# Tuning a minibinder against a PemK-like protein

Our target was a PemK-like protein from Rhodobacterales: MTDSDTPKIGQVWRYPYLWSHEADAGRIEGAKQRPTAVSLLTTNKEGEDVVMLVPLTTLDPAGNPFAVKVPETELRRAGLDPAVQAWVIANEYNFEAYKRTYYLEPGAHQGQFSSMFIKLVQGKMVEAIKSRKAKGVSRN

We started from this 77-residue minibinder: DKIKDLLKKLFGDRVKFSESSDGSYEKFFVKLDKNKSLSVSKIQSNPPFYLVPYNGEVDAFSEKELIEFLYEVKKSQ

Structure prediction before any mutation:
């Protein structure tokens, strides 16, 4: 099976996610690996395949309208402990041309959200992007 | 498809259409002057939306917004 080498929408990976506030503070590496979802696949101006990744957190999102609570069934699909509440934060993302970067490591794929759930996440991302409330951090 | 028809109208044979390998989005690629290019990804959602790389980030467009943008791109050629 070679699924671990190519990201697919809905997959959840252990990924060294770099939060926007960390990047704003001048950090170039994430502090730790965390569950992170492939939300969108797109193409950059150079024609390279780009993955857009959104983070999961167990910290209460404090009323963030772009946080999406992960249902218990989706936690199981993602390879996460269904007894621990989690949210996808859809108003920020990391992005990279994954064929020339190394952050998506073989074997780090731990599960996959249903198409219904990832489409809900994508909708929240679009709302955030169009309202200028989304922050993208390049990992190239 | 309105966007495919418009791209063919504005850019002719410089346009390629394809799907992503897992079928989750459609790619529209336009060869522009001076070895530049425009990439558009149609995301299958309700309603569909379009992603376009811009200045190191990606913009999200509705169909109407994309149409307006494509006319502006054509004018710059």
């Amino acid at each position: 099976m070679t699924d671990s080498d190519t990201p697919k929408i809905g997959q959840v990976w252990r990924y060294p996610y770099l939060w926007s506030h960390e990047a704003d503070a001048g950090r170039i590496e994430g502090a730790k690996q965390r569950p992170t979802a492939v939300s969108l696949l797109t193409t950059n101006k150079e024609g390279e395949d780009v993955v857009m990744l959104v983070p999961l957190t167990t910290l209460d999102p404090a009323g963030n309208p772009f946080a999406v609570k992960v249902p218990e069934t989706e936690l199981r699909r993602a390879g996460l402990d269904p007894a621990v509440q989690a949210w996808v934060i859809a108003n920020e993302y990391n992005f990279e041309a994954y064929k020339r970067t190394y952050y998506l490591e073989p074997g780090a794929h731990q599960g996959q959200f249903s198409s219904m759930f990832i489409k809900l996440v994508q909708g929240k991302m679009v709302e955030a992007i169009k309202s200028r409330k989304a922050k993208g951090v390049s990992r190239n | 498809d309105k966007i495919k028809d418009l791209l063919k109208k504005l850019f002719g044979d410089r346009v390629k259409f394809s799907e992503s390998s897992d079928g989750s989005y459609e790619k529209f690629f336009v060869k522009l002057d001076k070895n530049k290019s425009l990439s558009v990804s149609k995301i299958q959602s309700n309603p569909p939306f379009y992603l376009v790389p811009y200045n190191g980030e990606v913009d999200a467009f509705s169909e109407k917004e994309l149409i307006e943008f494509l006319y502006e791109v054509k004018k710059s050629q």

The site spanned a target strand from Leu40 to Asn44, the adjoining loop, and a helix bearing Val126, Ile129 and Lys130. The binder met it mainly with its own strands. Every structure and outcome here was computed, and none was tested experimentally.

## 1. p.Phe49Arg

Carrying p.Phe49Arg, the complex appeared far more stable in the prediction than with the parent sequence, our best design so far. Arginine lay against target Val126, as phenylalanine had, so that contact hardly explained the gain. Elsewhere, binder Lys27 picked up hydrogen bonds to target Thr42 and Thr43, which may have outweighed contacts lost at Leu40 and Asn44. We kept the change.

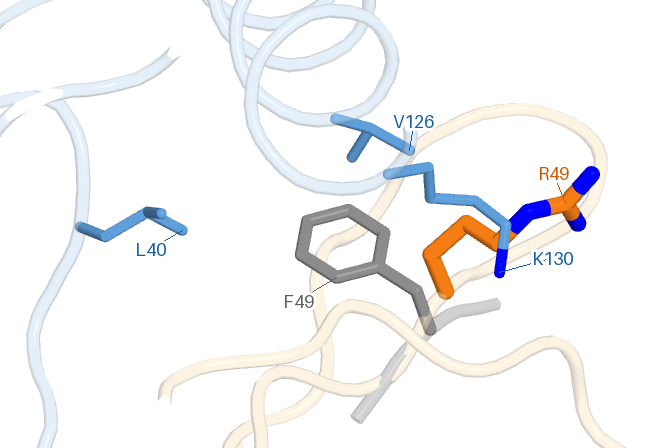
Here is p.Phe49Arg near target Leu40, Val126 and Lys130, with the old side chain gray, the new one orange and target residues blue. These views use one predicted model apiece and draw its polar contacts as dashes; some don't hold up in repeat predictions, and the text doesn't count them.

## 2. p.Leu51Trp

For p.Leu51Trp, predicted affinity was far lower than for the parent sequence. Leucine, on a binder strand, had rested against target Met52, but the variant could not be placed reliably on the target. Perhaps the indole ring was too bulky for that space. Leucine stayed.

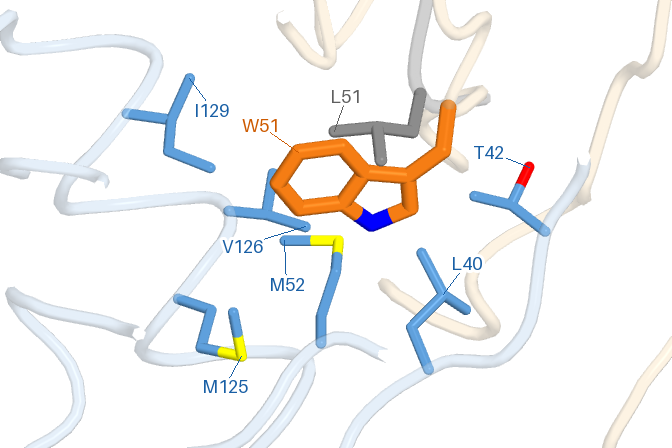
We see p.Leu51Trp among target residues including Leu40, Met52 and Val126.

## 3. p.Lys27Met+p.Glu65Tyr

With p.Lys27Met+p.Glu65Tyr installed, the design was expected to be a much inferior binder, and we dropped it. Binder Lys27 and Glu65 had formed salt bridges with target Asp49 and Lys130, respectively. Both replacements were uncharged, and no dependable binding arrangement emerged. Lost charge pairing was a plausible cause, though we could not separate the changes.

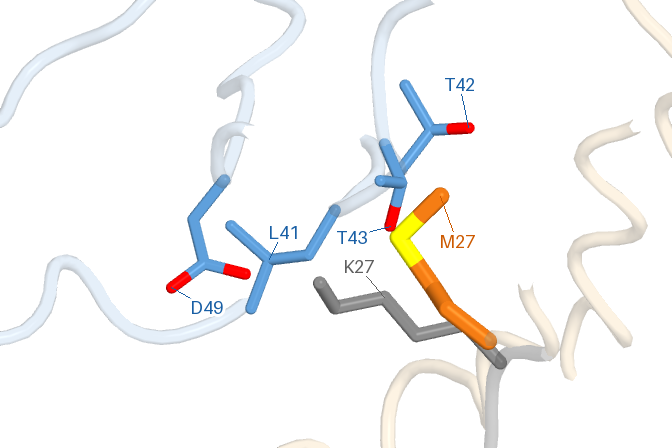
The p.Lys27Met side chain appears near target Thr42, Thr43 and Asp49, with the variant overlaid on the earlier design's pose.

## 4. p.Ala60Ile

The p.Ala60Ile variant's predicted engagement with the target faded. Alanine, on a binder strand, had nestled against target Val126 and Ile129. Isoleucine kept the backbone hydrogen bond to target Lys130 but packed against Ile129 and Lys130, leaving Val126. A branched side chain probably fitted less neatly, and we retained alanine.

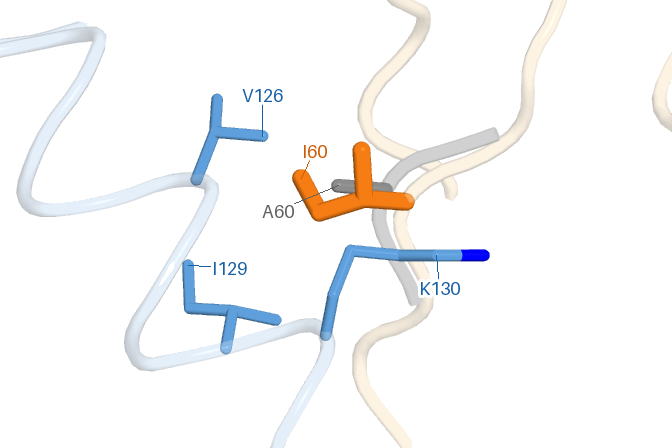
This is p.Ala60Ile beside target Val126, Ile129 and Lys130.

## 5. p.Pro53Ile

The change p.Pro53Ile rendered the binder more potent in the prediction, and joined the parent sequence. Proline had only grazed target Thr43, and isoleucine merely brushed Thr42 and Thr43. However, binder Ser39 and Ser41 gained hydrogen bonds to the target strand, and binder Val58 reached target Ile129. Replacing proline, which suits strands poorly, may have helped the sheet settle.

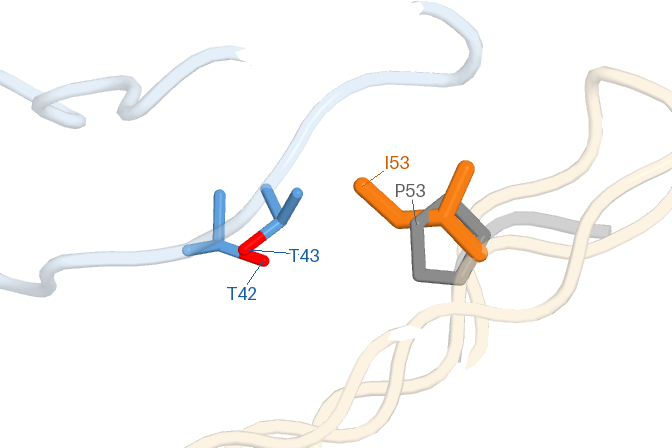
Target Thr42 and Thr43 are drawn with p.Pro53Ile.

## 6. p.Phe29Glu

Per the model, p.Phe29Glu probably impaired recognition of the target severely. The ring, projecting from a binder strand, had covered target Thr43, Lys45 and Gly47. With glutamate, the complex had no trustworthy geometry. Despite the nearby lysine, this patch seemed to need a broad nonpolar face, so phenylalanine remained.

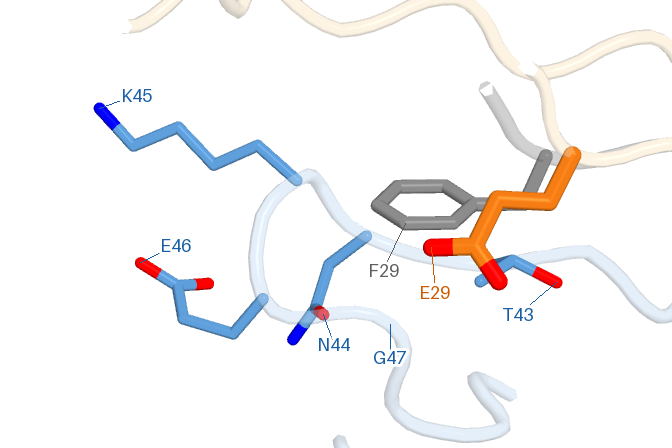
Here p.Phe29Glu faces the target stretch from Thr43 to Gly47.

## 7. p.Lys27Thr

Carrying p.Lys27Thr, the modelled complex appeared far less stable than with the parent sequence. Threonine still touched target Thr42, but lysine's hydrogen bonds to Thr42 and Thr43 vanished, along with its salt bridge to target Asp49. This single change suggested that the strand position needed both reach and positive charge. We kept lysine.

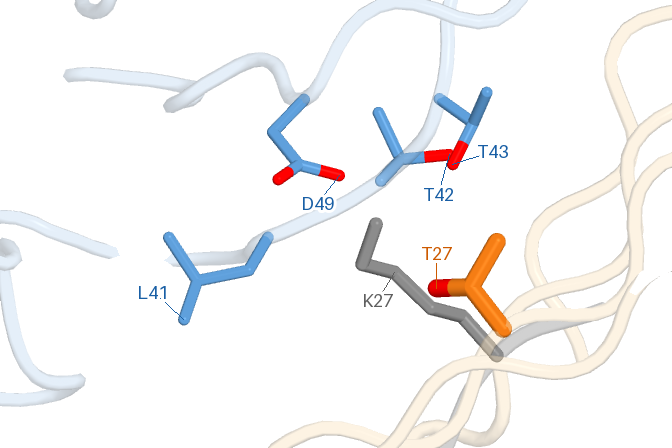
We see p.Lys27Thr with target Leu41, Thr42, Thr43 and Asp49.

## 8. p.Ser24Ala+p.Ser39Gly

Predicted affinity was lower for p.Ser24Ala+p.Ser39Gly, which we set aside. Binder loop position 24 skimmed target Ile9 either way. On the strand, Ser39 had hydrogen-bonded to target Thr42 and Thr43, whereas glycine held no lasting contact. That made the lost hydroxyl the likelier cause, although neither change was tried alone.

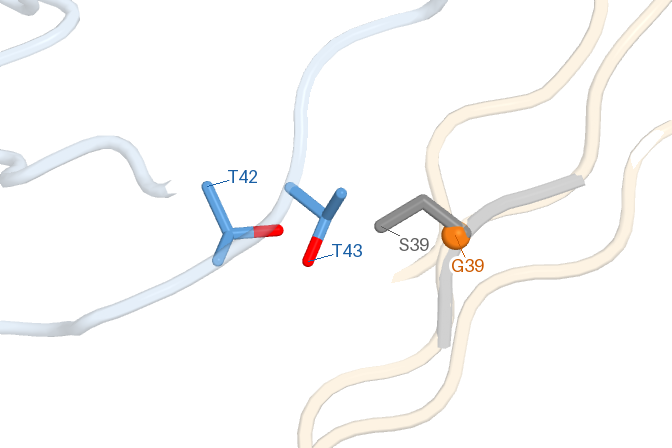
The p.Ser39Gly change is shown beside target Thr42 and Thr43.

## 9. p.Gln44Asn+p.Ser45Ile

With p.Gln44Asn+p.Ser45Ile installed, the design was predicted to be a superior binder. Previously, this binder loop had only brushed target Lys119 and Gln122. Now Asn44 made a backbone hydrogen bond to Lys119, and Ile45 leaned on that same lysine, whose long hydrocarbon stem can suit a nonpolar partner. Credit belonged to the pair, and both went forward.

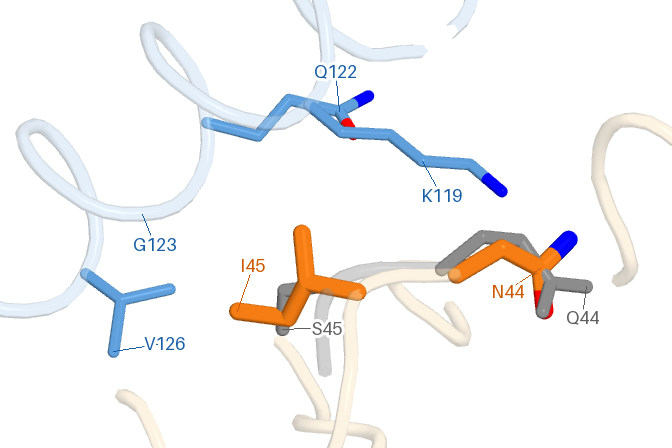
Here is p.Gln44Asn+p.Ser45Ile near target Lys119, Gln122, Gly123 and Val126.

## 10. p.Ala60Glu+p.Glu65Asp

In the prediction, the p.Ala60Glu+p.Glu65Asp variant's engagement weakened. Binder Glu60 packed against the target helix but lacked alanine's backbone hydrogen bond to Lys130. On the binder's helix, the shorter Asp65 lost the salt bridge to that lysine. Binder Arg49 also sat close to it, bringing like charges together. Either change could have been responsible, and we kept neither.

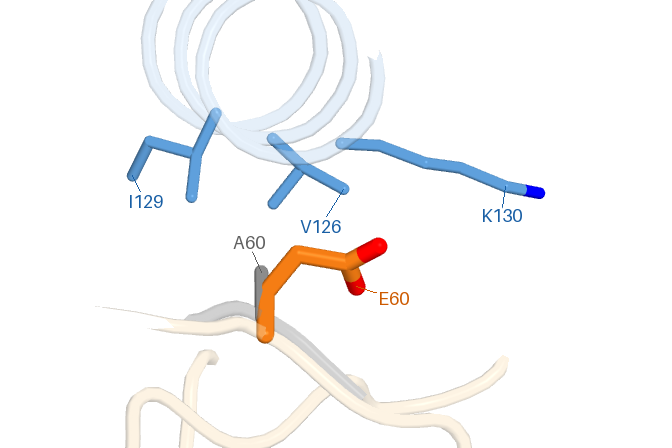
This view shows p.Ala60Glu with target Val126, Ile129 and Lys130.

## 11. p.Tyr25Leu

The change p.Tyr25Leu left the binder neither more nor less potent in the model. Leucine took over tyrosine's packing against target Leu41, suggesting that this binder loop needed no aromatic ring there. Without a gain, the parent sequence stood.

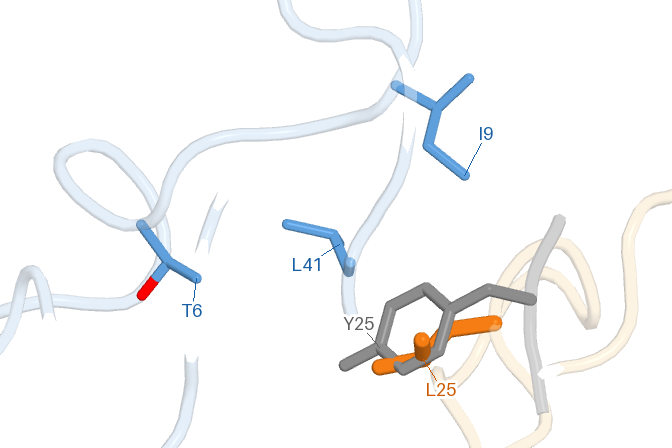
Target Thr6, Ile9 and Leu41 accompany p.Tyr25Leu.

## 12. p.Asp59Glu

Per the model, p.Asp59Glu probably left recognition intact. Both acids formed a salt bridge from the binder strand to target Arg132, whose flexible side chain presumably accommodated the extra length. We stayed with aspartate.

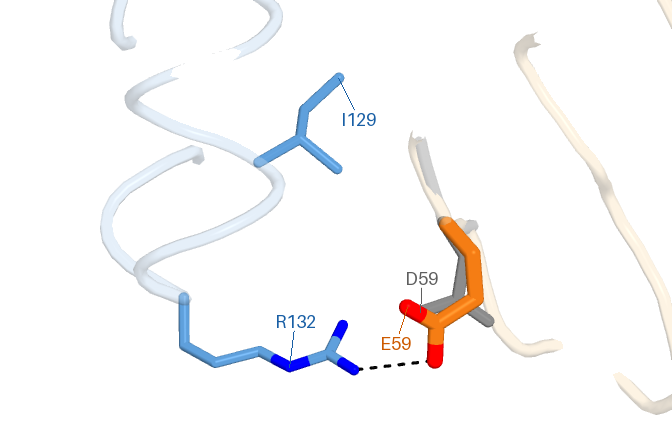
We see p.Asp59Glu near target Ile129 and Arg132.

## 13. p.Phe61His

Carrying p.Phe61His, the predicted complex appeared about as stable as with the parent sequence. Either ring at this binder strand position only glanced off target Lys130, so there was probably little to gain or lose. Phenylalanine stayed.

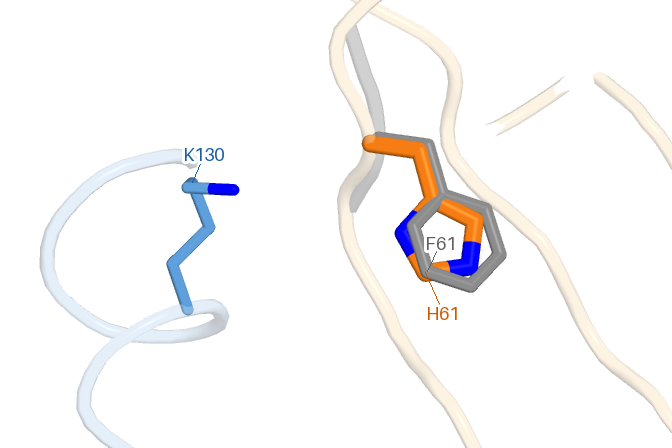
Here p.Phe61His sits beside target Lys130.

## 14. p.Ser37Thr

For p.Ser37Thr, computed affinity was similar to that of the parent sequence. Serine, on a binder strand, had hydrogen-bonded to the backbone of target Lys45, while threonine packed against that residue instead. The exchange seemed roughly even, and we did not adopt it.

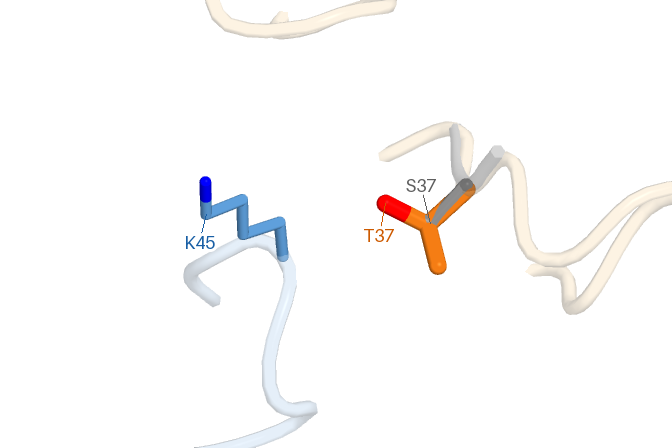
Target Lys45 is drawn with p.Ser37Thr.

## 15. p.Asn44Tyr

With p.Asn44Tyr installed, the design was expected to be an equivalent binder. The loop's hydrogen bond to target Lys119 survived, as made sense for a bond using the binder's backbone. We kept asparagine.

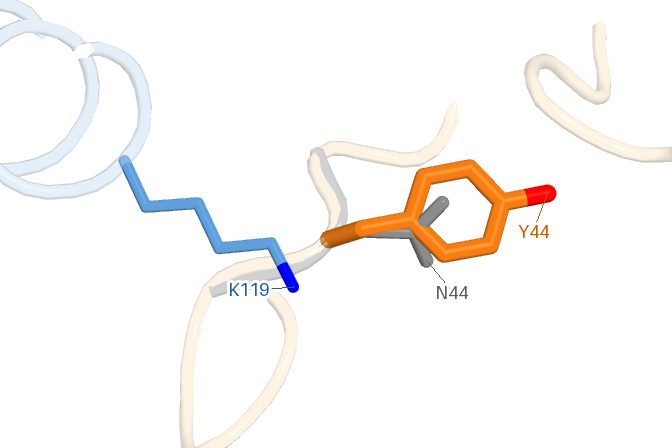
This is p.Asn44Tyr next to target Lys119.

## 16. p.Ser37Glu

The p.Ser37Glu variant's predicted engagement remained steady. Like threonine, glutamate traded the hydrogen bond for packing against target Lys45, and it formed no salt bridge despite the opposite charges. The position looked permissive, and serine remained.

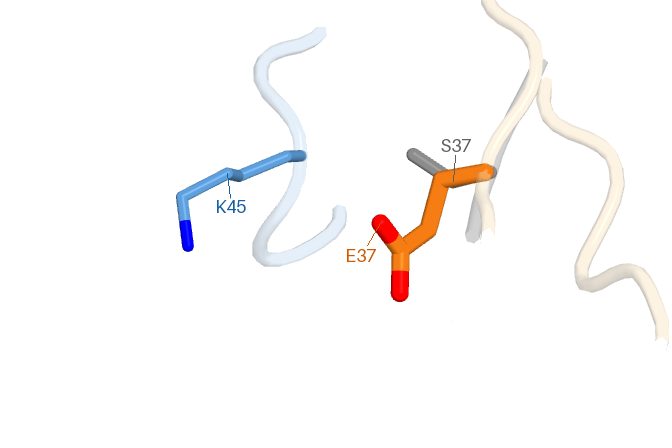
The close-up shows p.Ser37Glu with target Lys45.

## 17. p.Ser41Val+p.Ile45Ser

The pair p.Ser41Val+p.Ile45Ser rendered the binder far less potent in the prediction. Valine still touched target Thr42 but lacked serine's hydrogen bonds to Leu41 and Thr42. Restoring serine at binder position 45 removed the packing against target Lys119, and binder Asn44 lost its bond there too. With both regions disturbed, we could not apportion the cost, and we discarded the pair.

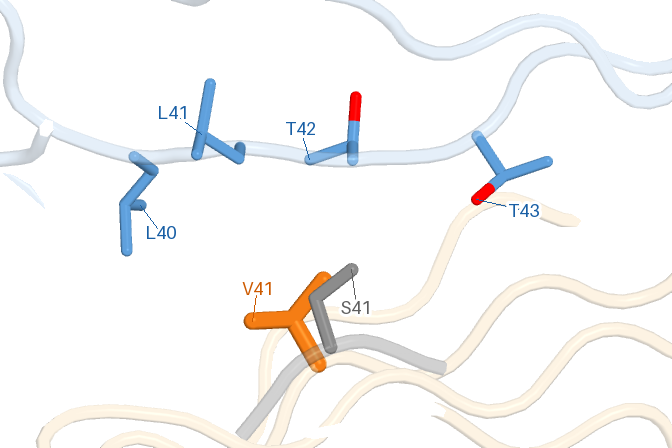
We see p.Ser41Val along target Leu40 to Thr43.

## The final design and what the target wanted

The best design carried p.Gln44Asn+p.Ser45Ile+p.Phe49Arg+p.Pro53Ile. It was predicted to bind far better than the start, with a confidently modelled interface.

Its sequence was: DKIKDLLKKLFGDRVKFSESSDGSYEKFFVKLDKNKSLSVSKININPPRYLVIYNGEVDAFSEKELIEFLYEVKKSQ

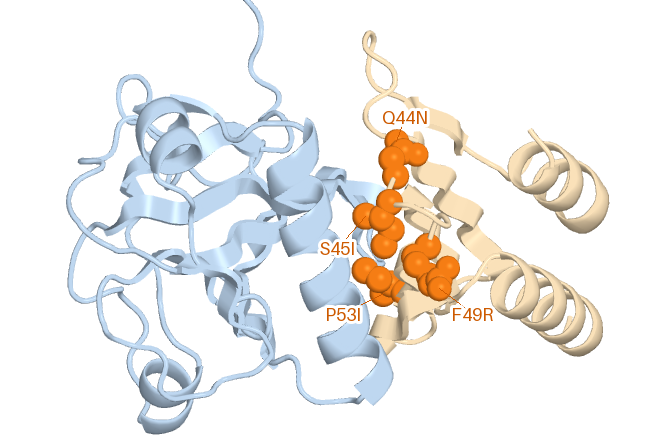
The whole final complex shows the target in pale blue, the binder in pale orange and the side chains differing from the start as orange spheres.

Along the target's strand, the predictions favored a polar network: a long, positive Lys27 on the binder reaching target Asp49, Thr42 and Thr43, with small hydroxyl side chains at binder positions 39 and 41. Beside it, they favored binder Phe29 covering the target's loop, a moderately sized Leu51 against target Met52, and isoleucine over proline at binder position 53.

Along the target's helix, they favored arginine over phenylalanine at binder position 49, a small Ala60, and nonpolar Ile45, introduced with Asn44, against target Lys119. Binder acids at 59 and 65 paired with target Arg132 and Lys130. Support for positions 39, 41, 45 and 65 came only from paired changes.

Binder positions 25, 37, 44, 59 and 61 tolerated the alternatives tried. The things to avoid, by these predictions, were extra bulk at binder positions 51 and 60, an acid at 29, and stripping away the polar groups that met the target's strand.